Client: Which surface of the target does this minibinder cover?

Consultant: It covers a patch of loops and short strands, rich in glycine, proline and valine, with an exposed tyrosine and phenylalanine. The target is an OmpW-family exported protein from a mine drainage metagenome. All structures and outcomes here are computed, not measured.

Client: The target sequence is: MQHKIATLALGTALALAATGAHAGNSYPNDVRIGAYLVHFDSTATDITGPYTVPGLNTSIGSTTTLYLAYVRQFTTHFQLELAMGWPPVTYAKAVGPAFVGSVPYNGRQIASIRWFSPTALLEYSFFSPQSTWRPFVGIGVNYTRFFSRQITAAGAAVSGGPTSISLPASVGPAVTGGVLYRLSARWHVVASYSVAQVNSRLTTDTAGVLRSSKIHFWPNAVVISVGYSF

The 88-residue starting binder is: DFEEELEEDLEEVRELAEDLKEELKEEGVEITYTVDPFPNPYDPARPKIPLLIITFKDKDGKTMYVIQYFYEKEGAYEEILSTIRSVV

Structure prediction before any mutation:
Amino acid sequence: MQHKIATLALGTALALAATGAHAGNSYPNDVRIGAYLVHFDSTATDITGPYTVPGLNTSIGSTTTLYLAYVRQFTTHFQLELAMGWPPVTYAKAVGPAFVGSVPYNGRQIASIRWFSPTALLEYSFFSPQSTWRPFVGIGVNYTRFFSRQITAAGAAVSGGPTSISLPASVGPAVTGGVLYRLSARWHVVASYSVAQVNSRLTTDTAGVLRSSKIHFWPNAVVISVGYSF
Amino acid sequence: DFEEELEEDLEEVRELAEDLKEELKEEGVEITYTVDPFPNPYDPARPKIPLLIITFKDKDGKTMYVIQYFYEKEGAYEEILSTIRSVV
């Protein structure tokens, strides 16, 4: 279901972009590159499972990556943005008043995870394509797949051995708002802010001992980019 | 015999935990604990080792602390005792 929803949304966005180019916009295609500064307002349930101490939890560290996007304007106001970050690594950090031996649990990086997180956004741009400043707002769908999921040495020590990590993919809504500043007929700078709903269930397996935690990631992103229209 | 050796190790850890409980009670600290066999992925000749979990409160009674100890025979008593003393 989640993959089919993301695929349908992307396919619909591409079809609309192909049909939507219209009078008054000579350069309806836009490619953008920039910086993607992501902070997570994450919450998670305590880690549960056999032999699991109470009060163990996780938090997710911020990351910065390369922003890449394609935008197709199909009316003077409506456009579709297909965006992704170059797949970044984030770290899960341990949270809780526990010890492994004499070593505190709290604050240790226990896992690393690489993200693939494309977003499709339908956007409304204010004013006209010739305006120096064009604010915009948008809504859309985020698809996130997690890969290169690795336990750290500290995570293995806390878990009691070598551990594998599972995080199913997520599909959720996204919103954005920003402003485009026109430099020339083809070049512009964009600043935007976005939030997506990304949820998953962390499951770990340490020699057959299964533990889990439900995670609400809530990525919030600031993007500064340069675009070229054609 | 692995099974017999594991039972000896589990009992040794229980005795250690009871000794800790008695010493800490004299200091005004109450602990509770569990001892369970836990899978050992590092040594096929010893497929399980004792896991000791100790629960206690700080001196204000507000925070519940937990110590997880994958049993090693040397120095366990003093390591655990010093850890508990560091937060109470």

What does Phe38Lys/Ile53Gln do? Phe38, on the binder's first strand, lies against target Tyr51, Gly160 and Val209; Ile53, on the second, meets target Val53.

Consultant: Predicted binding is far weaker, and the mutant cannot be placed reliably. Polar groups probably suit these hydrophobic contacts badly. The start remains the reference, the best design so far, on which each mutant is built and against which it is judged.

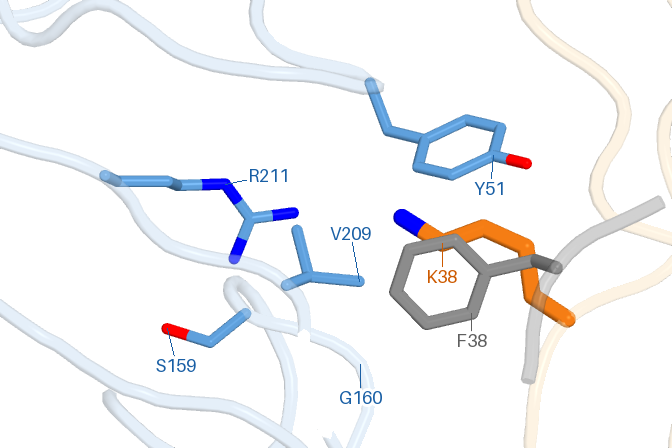
Phe38Lys near target Tyr51, Gly160 and Val209, with the old side chain gray, the new orange and target residues blue. The close-ups each come from a single predicted structure, whose polar contacts are dashed; only those that persist from model to model count as bonds in the text.

Client: And Ala45Glu/Glu72Lys, at binder loop positions with no lasting target contact?

Consultant: This mutant is a better predicted binder and becomes the reference. Neither new residue holds on to the target, so contacts do not explain the gain.

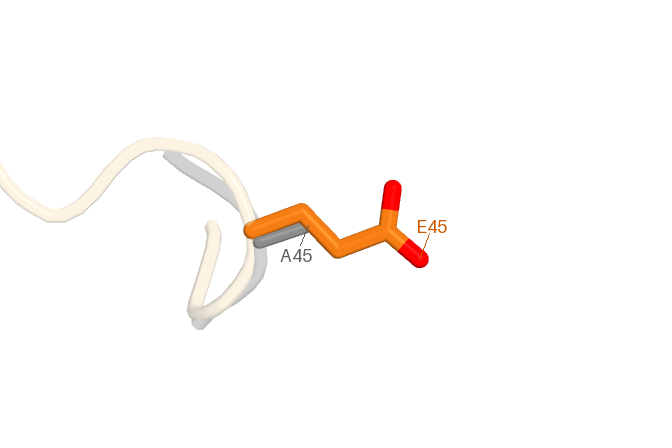
Ala45Glu, with no target residue near enough to show.

Client: What about Tyr65Phe/Glu79Asp? Third-strand Tyr65 rests on target Pro97. Glu79, on the second helix, touches target Gly101 and Ser102 and hydrogen-bonds to that serine's backbone and side chain.

Consultant: Computed binding goes down sharply. Phe65 touches target Pro97 and Phe99, while Asp79 loses contact. Aspartate may be too short to make those bonds, though either substitution could cause the drop.

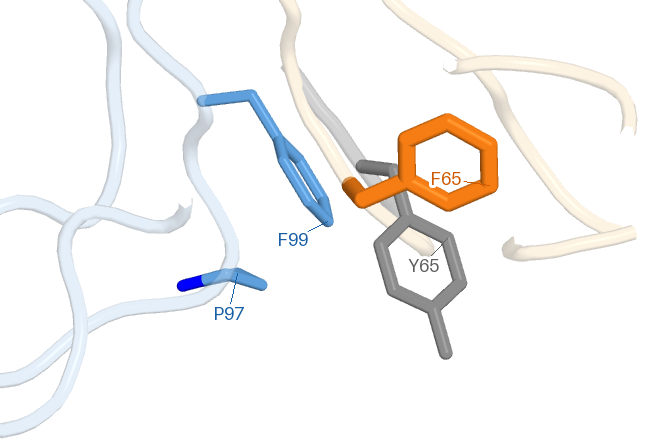
Tyr65Phe beside target Pro97 and Phe99.

Client: How does Asp36Tyr/Thr83Gln fare? First-strand Asp36 meets target Tyr51, and second-helix Thr83 meets target Phe99 and Ser102.

Consultant: It scores far below the reference. Both positions keep their partners, and Gln83 adds a hydrogen bond to the backbone of target Gly101, but binder Pro37 loses its backbone bond to target Tyr51. The larger residues may displace the first strand.

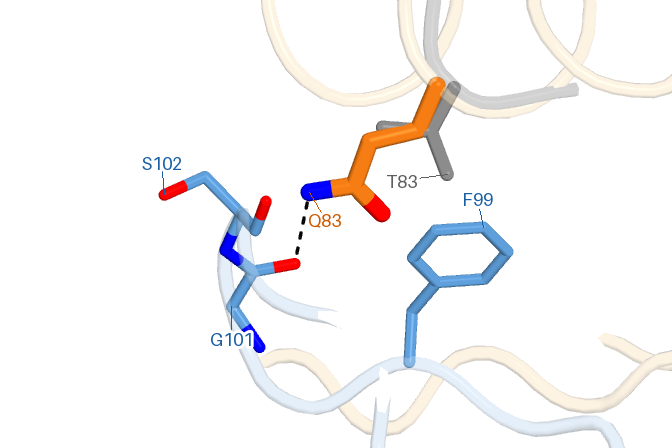
Thr83Gln beside target Phe99, Gly101 and Ser102.

Client: And Tyr42Thr/Glu79Leu? The binder's loop residue Tyr42 covers target Gly161 and Pro162, while Glu79 bonds to target Ser102.

Consultant: It is a much poorer predicted binder, with no dependable placement. Leucine's side chain cannot hydrogen-bond and threonine offers less surface than a ring, so both may contribute.

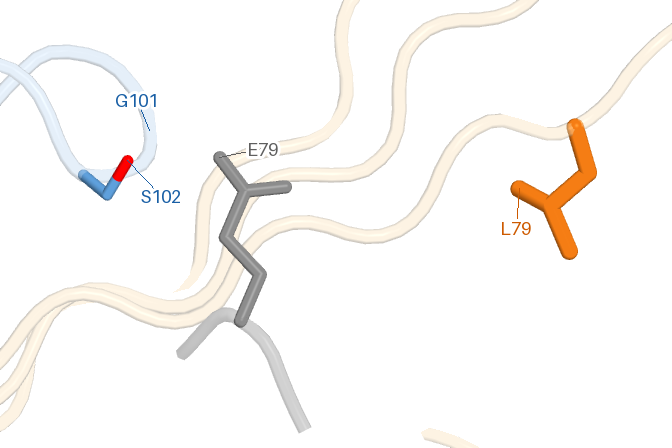
Glu79Leu, overlaid on the reference pose, near target Gly101 and Ser102.

Client: What happens with Pro37Glu/Thr63Ala? Pro37 has that backbone bond to target Tyr51, and third-strand Thr63 grazes target Pro97.

Consultant: The pair is predicted to be harmful. Glu37 keeps the bond, while Ala63 makes no stable contact. So small a loss does not clearly explain the result.

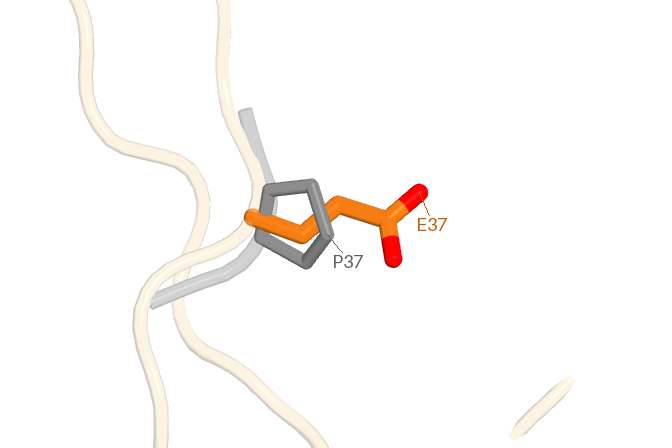
Pro37Glu, with no target residue close enough to draw.

Client: And Phe38Arg/Tyr42His, replacing the rings that cover target Tyr51, Val209 and the loop from Gly160 to Pro162?

Consultant: Predicted binding is much weaker. Arg38 bonds to the backbone of target Gly160, His42 loses contact, and the binder shifts. Its third strand gains contacts, but its first lets go of target Tyr51 and Val209. As with lysine, a long cation at 38 may be unwelcome.

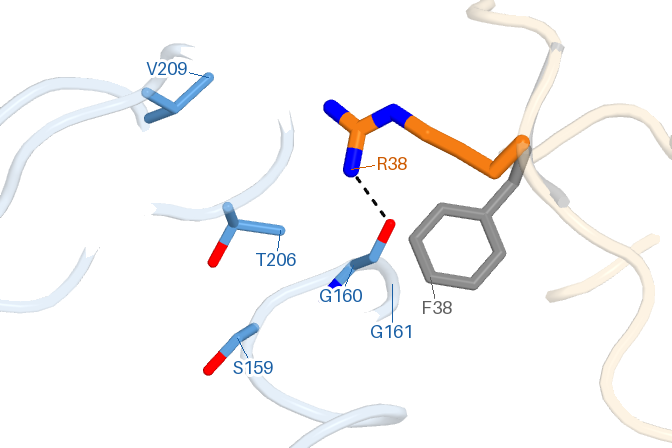
Phe38Arg near target Gly160, Thr206 and Val209, with the old binder overlaid on the new pose.

Client: What of Pro37Arg/Met64His? Pro37 bonds to target Tyr51, and third-strand Met64 only brushes target Pro97.

Consultant: Computed binding goes up, making this the reference. Arg37 keeps the backbone bond, and His64 lightly touches target Pro97 and Phe99. Binder Pro41 now reaches target Ala207, binder Tyr69 reaches target Val100, and binder Thr83 bonds to the backbone of target Gly101. The third strand also pairs one residue along from where it does in the start, with binder Tyr65 taking over Val66's backbone bonds to target Pro97 and Phe99. This reseating may explain the gain, but neither substitution can be credited alone.

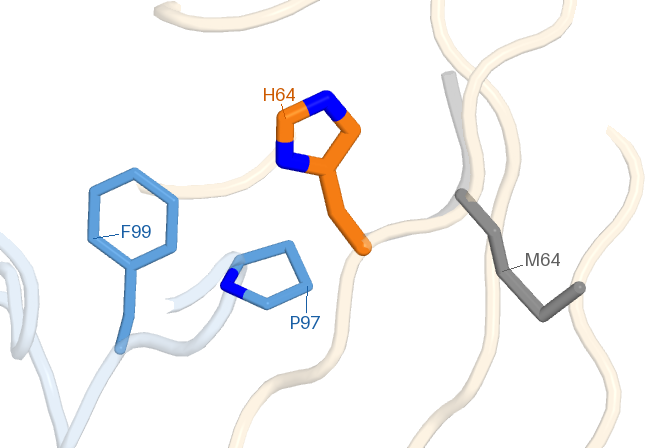
Met64His near target Pro97 and Phe99, with the old binder overlaid on the new pose.

Client: And Pro39Ile/Val87Asn? First-strand Pro39 sits on target Val209, second-helix Val87 on target Phe99.

Consultant: Predicted binding is about the same, so the reference stays. Ile39 grazes target Ala207, and Asn87 still meets target Phe99. Gains and losses elsewhere may cancel.

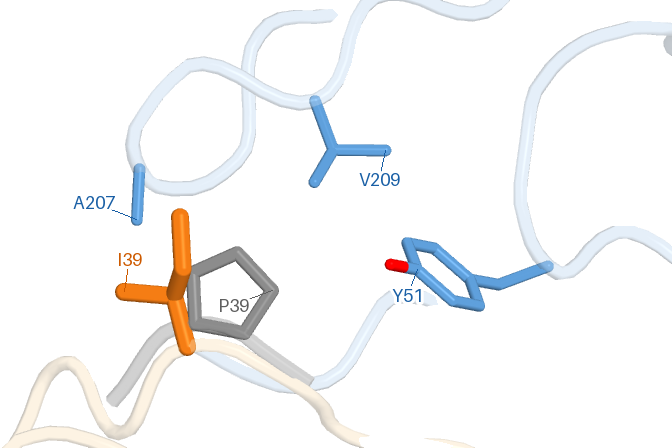
Pro39Ile near target Tyr51, Ala207 and Val209.

Client: How about Pro41Ala/His64Met? Loop residue Pro41 lies against target Pro162 and Ala207; His64 skims target Pro97 and Phe99.

Consultant: This mutant scores below the reference. Both new residues make only glancing contacts, and the backbone bond to target Pro97 passes from binder Tyr65 back to Val66. That suggests position 64 influences the strand pairing, though the lost proline packing may also matter.

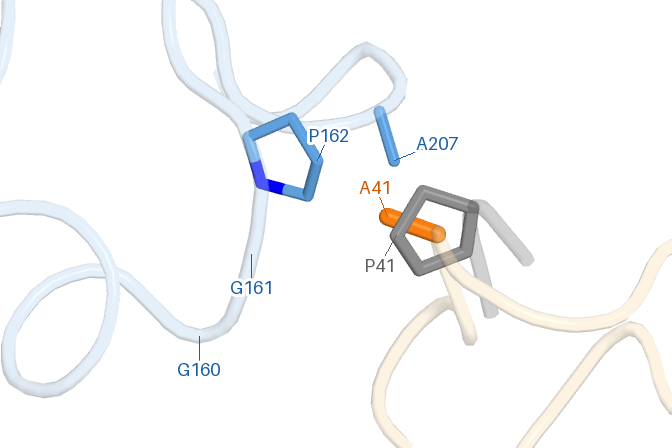
Pro41Ala near target Gly160, Gly161, Pro162 and Ala207.

Client: And Leu51His/His64Ile? The binder's second-strand Leu51 rests on target Tyr51, and His64 has those light contacts.

Consultant: Computed binding falls steeply. His51 still meets target Tyr51 and Ile64 brushes target Pro97, but contacts elsewhere with target Ala98, Val100 and Ala207 disappear. The binder probably sits less snugly.

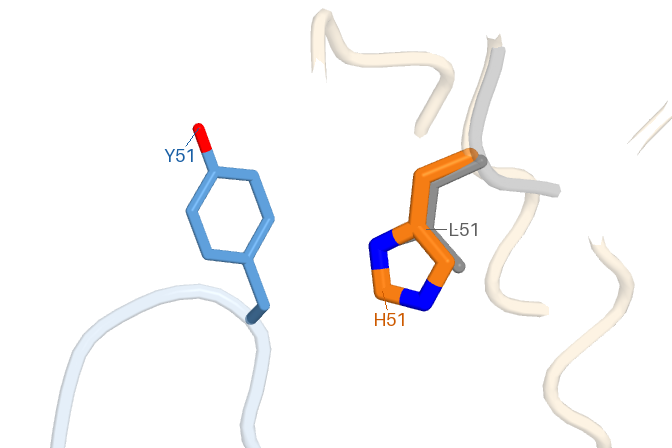
Leu51His beside target Tyr51.

Client: What does Phe38Ala/Pro41Asp do? Phe38 covers target Tyr51, Gly160 and Val209, and Pro41 covers target Pro162 and Ala207.

Consultant: The pair is predicted to be harmless, but is not carried forward. Ala38 scarcely reaches target Tyr51, while Asp41 keeps both partners. The ring at 38 therefore looks dispensable here, and the lysine and arginine mutants may suffer from their charge or their companion substitutions.

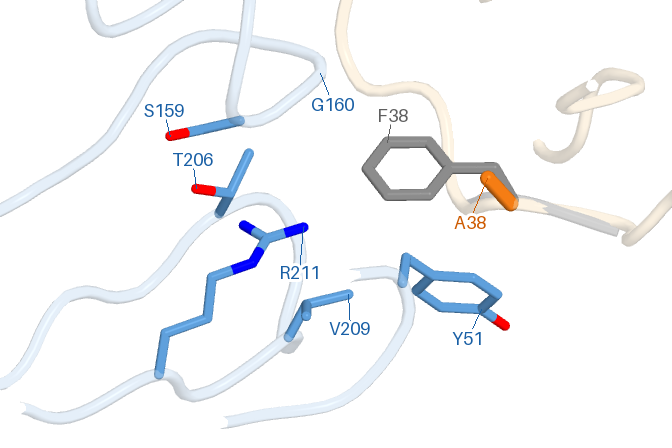
Phe38Ala near target Tyr51, Gly160 and Val209.

Client: And Leu51Lys/Gln68Asn? Leu51 touches target Tyr51, and third-strand Gln68 just reaches target Gly101.

Consultant: It is a poorer predicted binder. Asn68 keeps the faint contact. Lys51 lies against target Tyr51 and bonds to its backbone, but brings a positive charge near target Arg211. Repulsion plausibly outweighs the new bond.

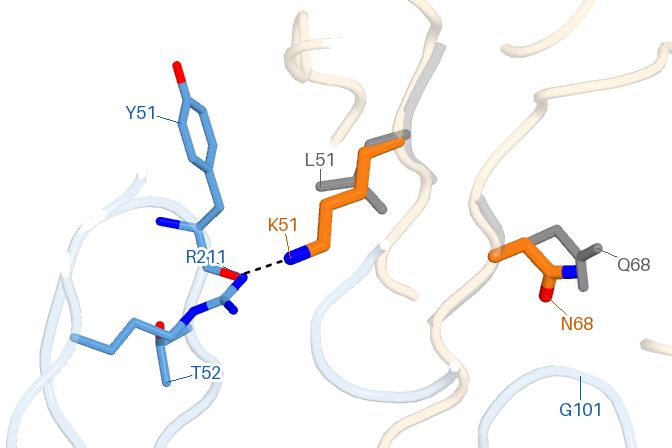
Leu51Lys/Gln68Asn with target Tyr51, Gly101 and Arg211.

Client: What about Tyr65His/Val87Gln? Besides its backbone bonds, Tyr65 contacts target Val53, Pro54, Pro97 and Ala98. Val87 meets target Phe99.

Consultant: It scores about level with the reference, which stays. His65 retains the backbone bonds and touches target Val53 and Pro54, while Gln87 keeps target Phe99. Preserving the strand pairing may make the smaller ring tolerable.

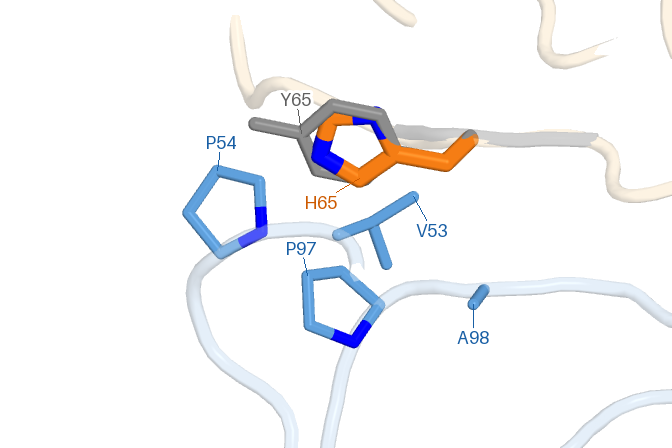
Tyr65His among target Val53, Pro54, Pro97 and Ala98.

Client: And Tyr65Trp/Glu79Asp, changing that same tyrosine and the glutamate bonded to target Ser102?

Consultant: Computed binding hardly moves, and the reference holds. Trp65 keeps the pairing and most of the packing; Asp79 only grazes target Ser102. The glutamate's bonds thus seem unnecessary here. The drop with Tyr65Phe/Glu79Asp may reflect the phenylalanine or the earlier seating.

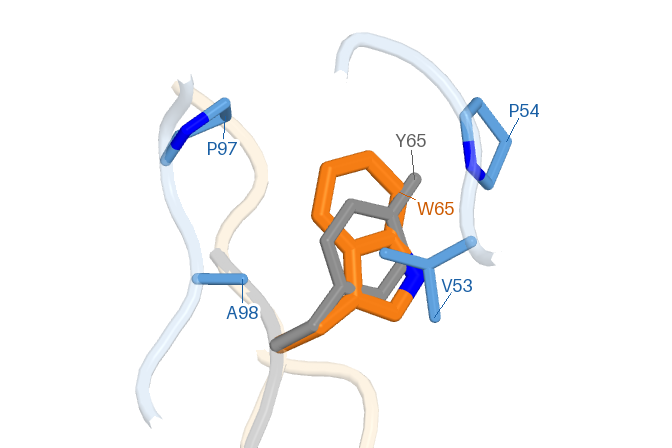
Tyr65Trp among target Val53, Pro54, Pro97 and Ala98.

Client: How does Tyr42Val/Val66Phe fare? Tyr42 rests on target Pro162, and third-strand Val66 skims target Phe99 and Gly101.

Consultant: Predicted binding is weaker. Phe66 presses closer to both partners, but binder Ile67 loses its backbone bond to target Gly101. Val42 has no lasting contact, and binder Pro41 loses its packing too. The added bulk may distort the strand while the smaller residue loosens the loop.

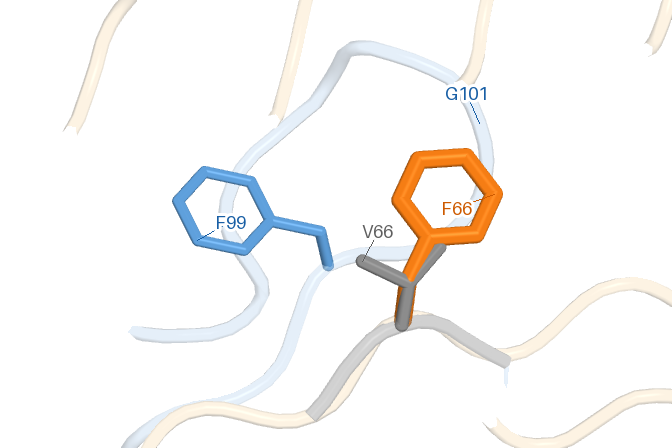
Val66Phe beside target Phe99 and Gly101.

Client: And Tyr65Leu/Tyr69Ser? Tyr65 sits as before. Further along that strand, Tyr69 contacts target Val100, Val158, Ser159 and Gly160, hydrogen-bonding to the backbones of Val158 and Ser159.

Consultant: The pair is predicted to be very harmful. Leu65 keeps the strand pairing and some packing, but Ser69 loses contact, and binder Tyr71 loses its bond to the backbone of target Gly160. Losing Tyr69 is the likelier cause, since serine cannot carry a hydroxyl as far, though it is not changed alone.

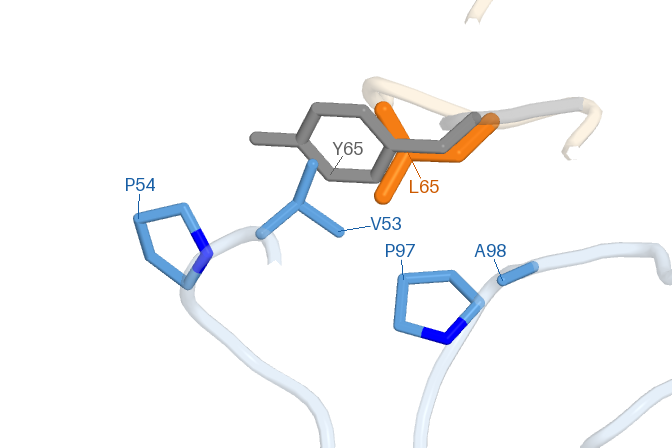
Tyr65Leu among target Val53, Pro54, Pro97 and Ala98.

Client: What about Gln68Leu/Thr83Tyr? Gln68 brushes target Gly101. Thr83 bonds to that glycine's backbone and touches target Phe99 and Ser102.

Consultant: Computed binding goes down. Leu68 settles against target Gly101, but Tyr83 keeps only target Phe99, and binder Tyr69 loses target Val100. As with glutamine, a larger residue at 83 may fit poorly.

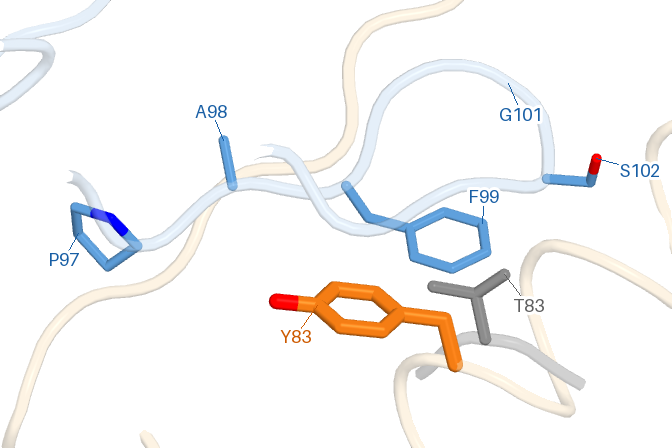
Thr83Tyr near target Phe99, Gly101 and Ser102.

Client: Which design is best overall?

Consultant: The one carrying Pro37Arg/Ala45Glu/Met64His/Glu72Lys. Its predicted binding is far stronger than the start's, and its interface is modelled with confidence.

Its sequence is: DFEEELEEDLEEVRELAEDLKEELKEEGVEITYTVDRFPNPYDPERPKIPLLIITFKDKDGKTHYVIQYFYKKEGAYEEILSTIRSVV

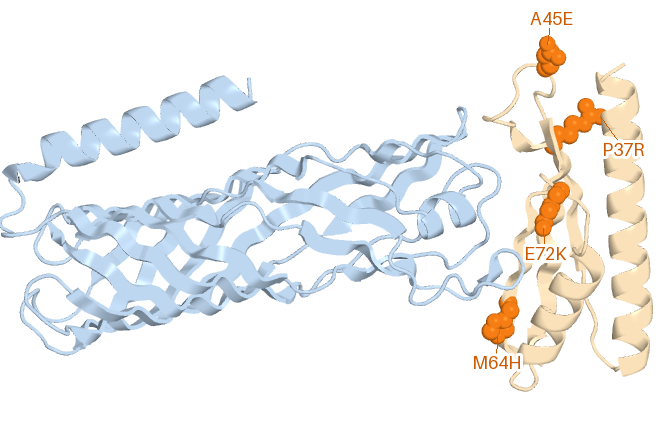
The whole complex, with the target pale blue, the binder pale orange and side chains that differ from the start as orange spheres.

Client: What does this target want from a binder?

Consultant: The predictions favor a strand whose backbone, at binder positions 65 and 67, pairs with target Pro97, Phe99 and Gly101. They favor Arg37 together with His64, a ring at 65, where tyrosine, histidine and tryptophan all serve, and Tyr69 reaching the backbone of target Val158 and Ser159. Around that, they prefer hydrophobic Leu51 against target Tyr51, Ile53 against target Val53, aromatic Tyr42 over target Pro162, and small, polar Thr83 beside target Gly101. Binder positions 39 and 87 appear tolerant.

Because the substitutions come in pairs, each preference is an inference. With that caution, the predictions favor avoiding long cations at binder position 38, positive charge near target Arg211, extra bulk at binder positions 66 and 83, and small replacements for the binder's Tyr42 and Tyr69.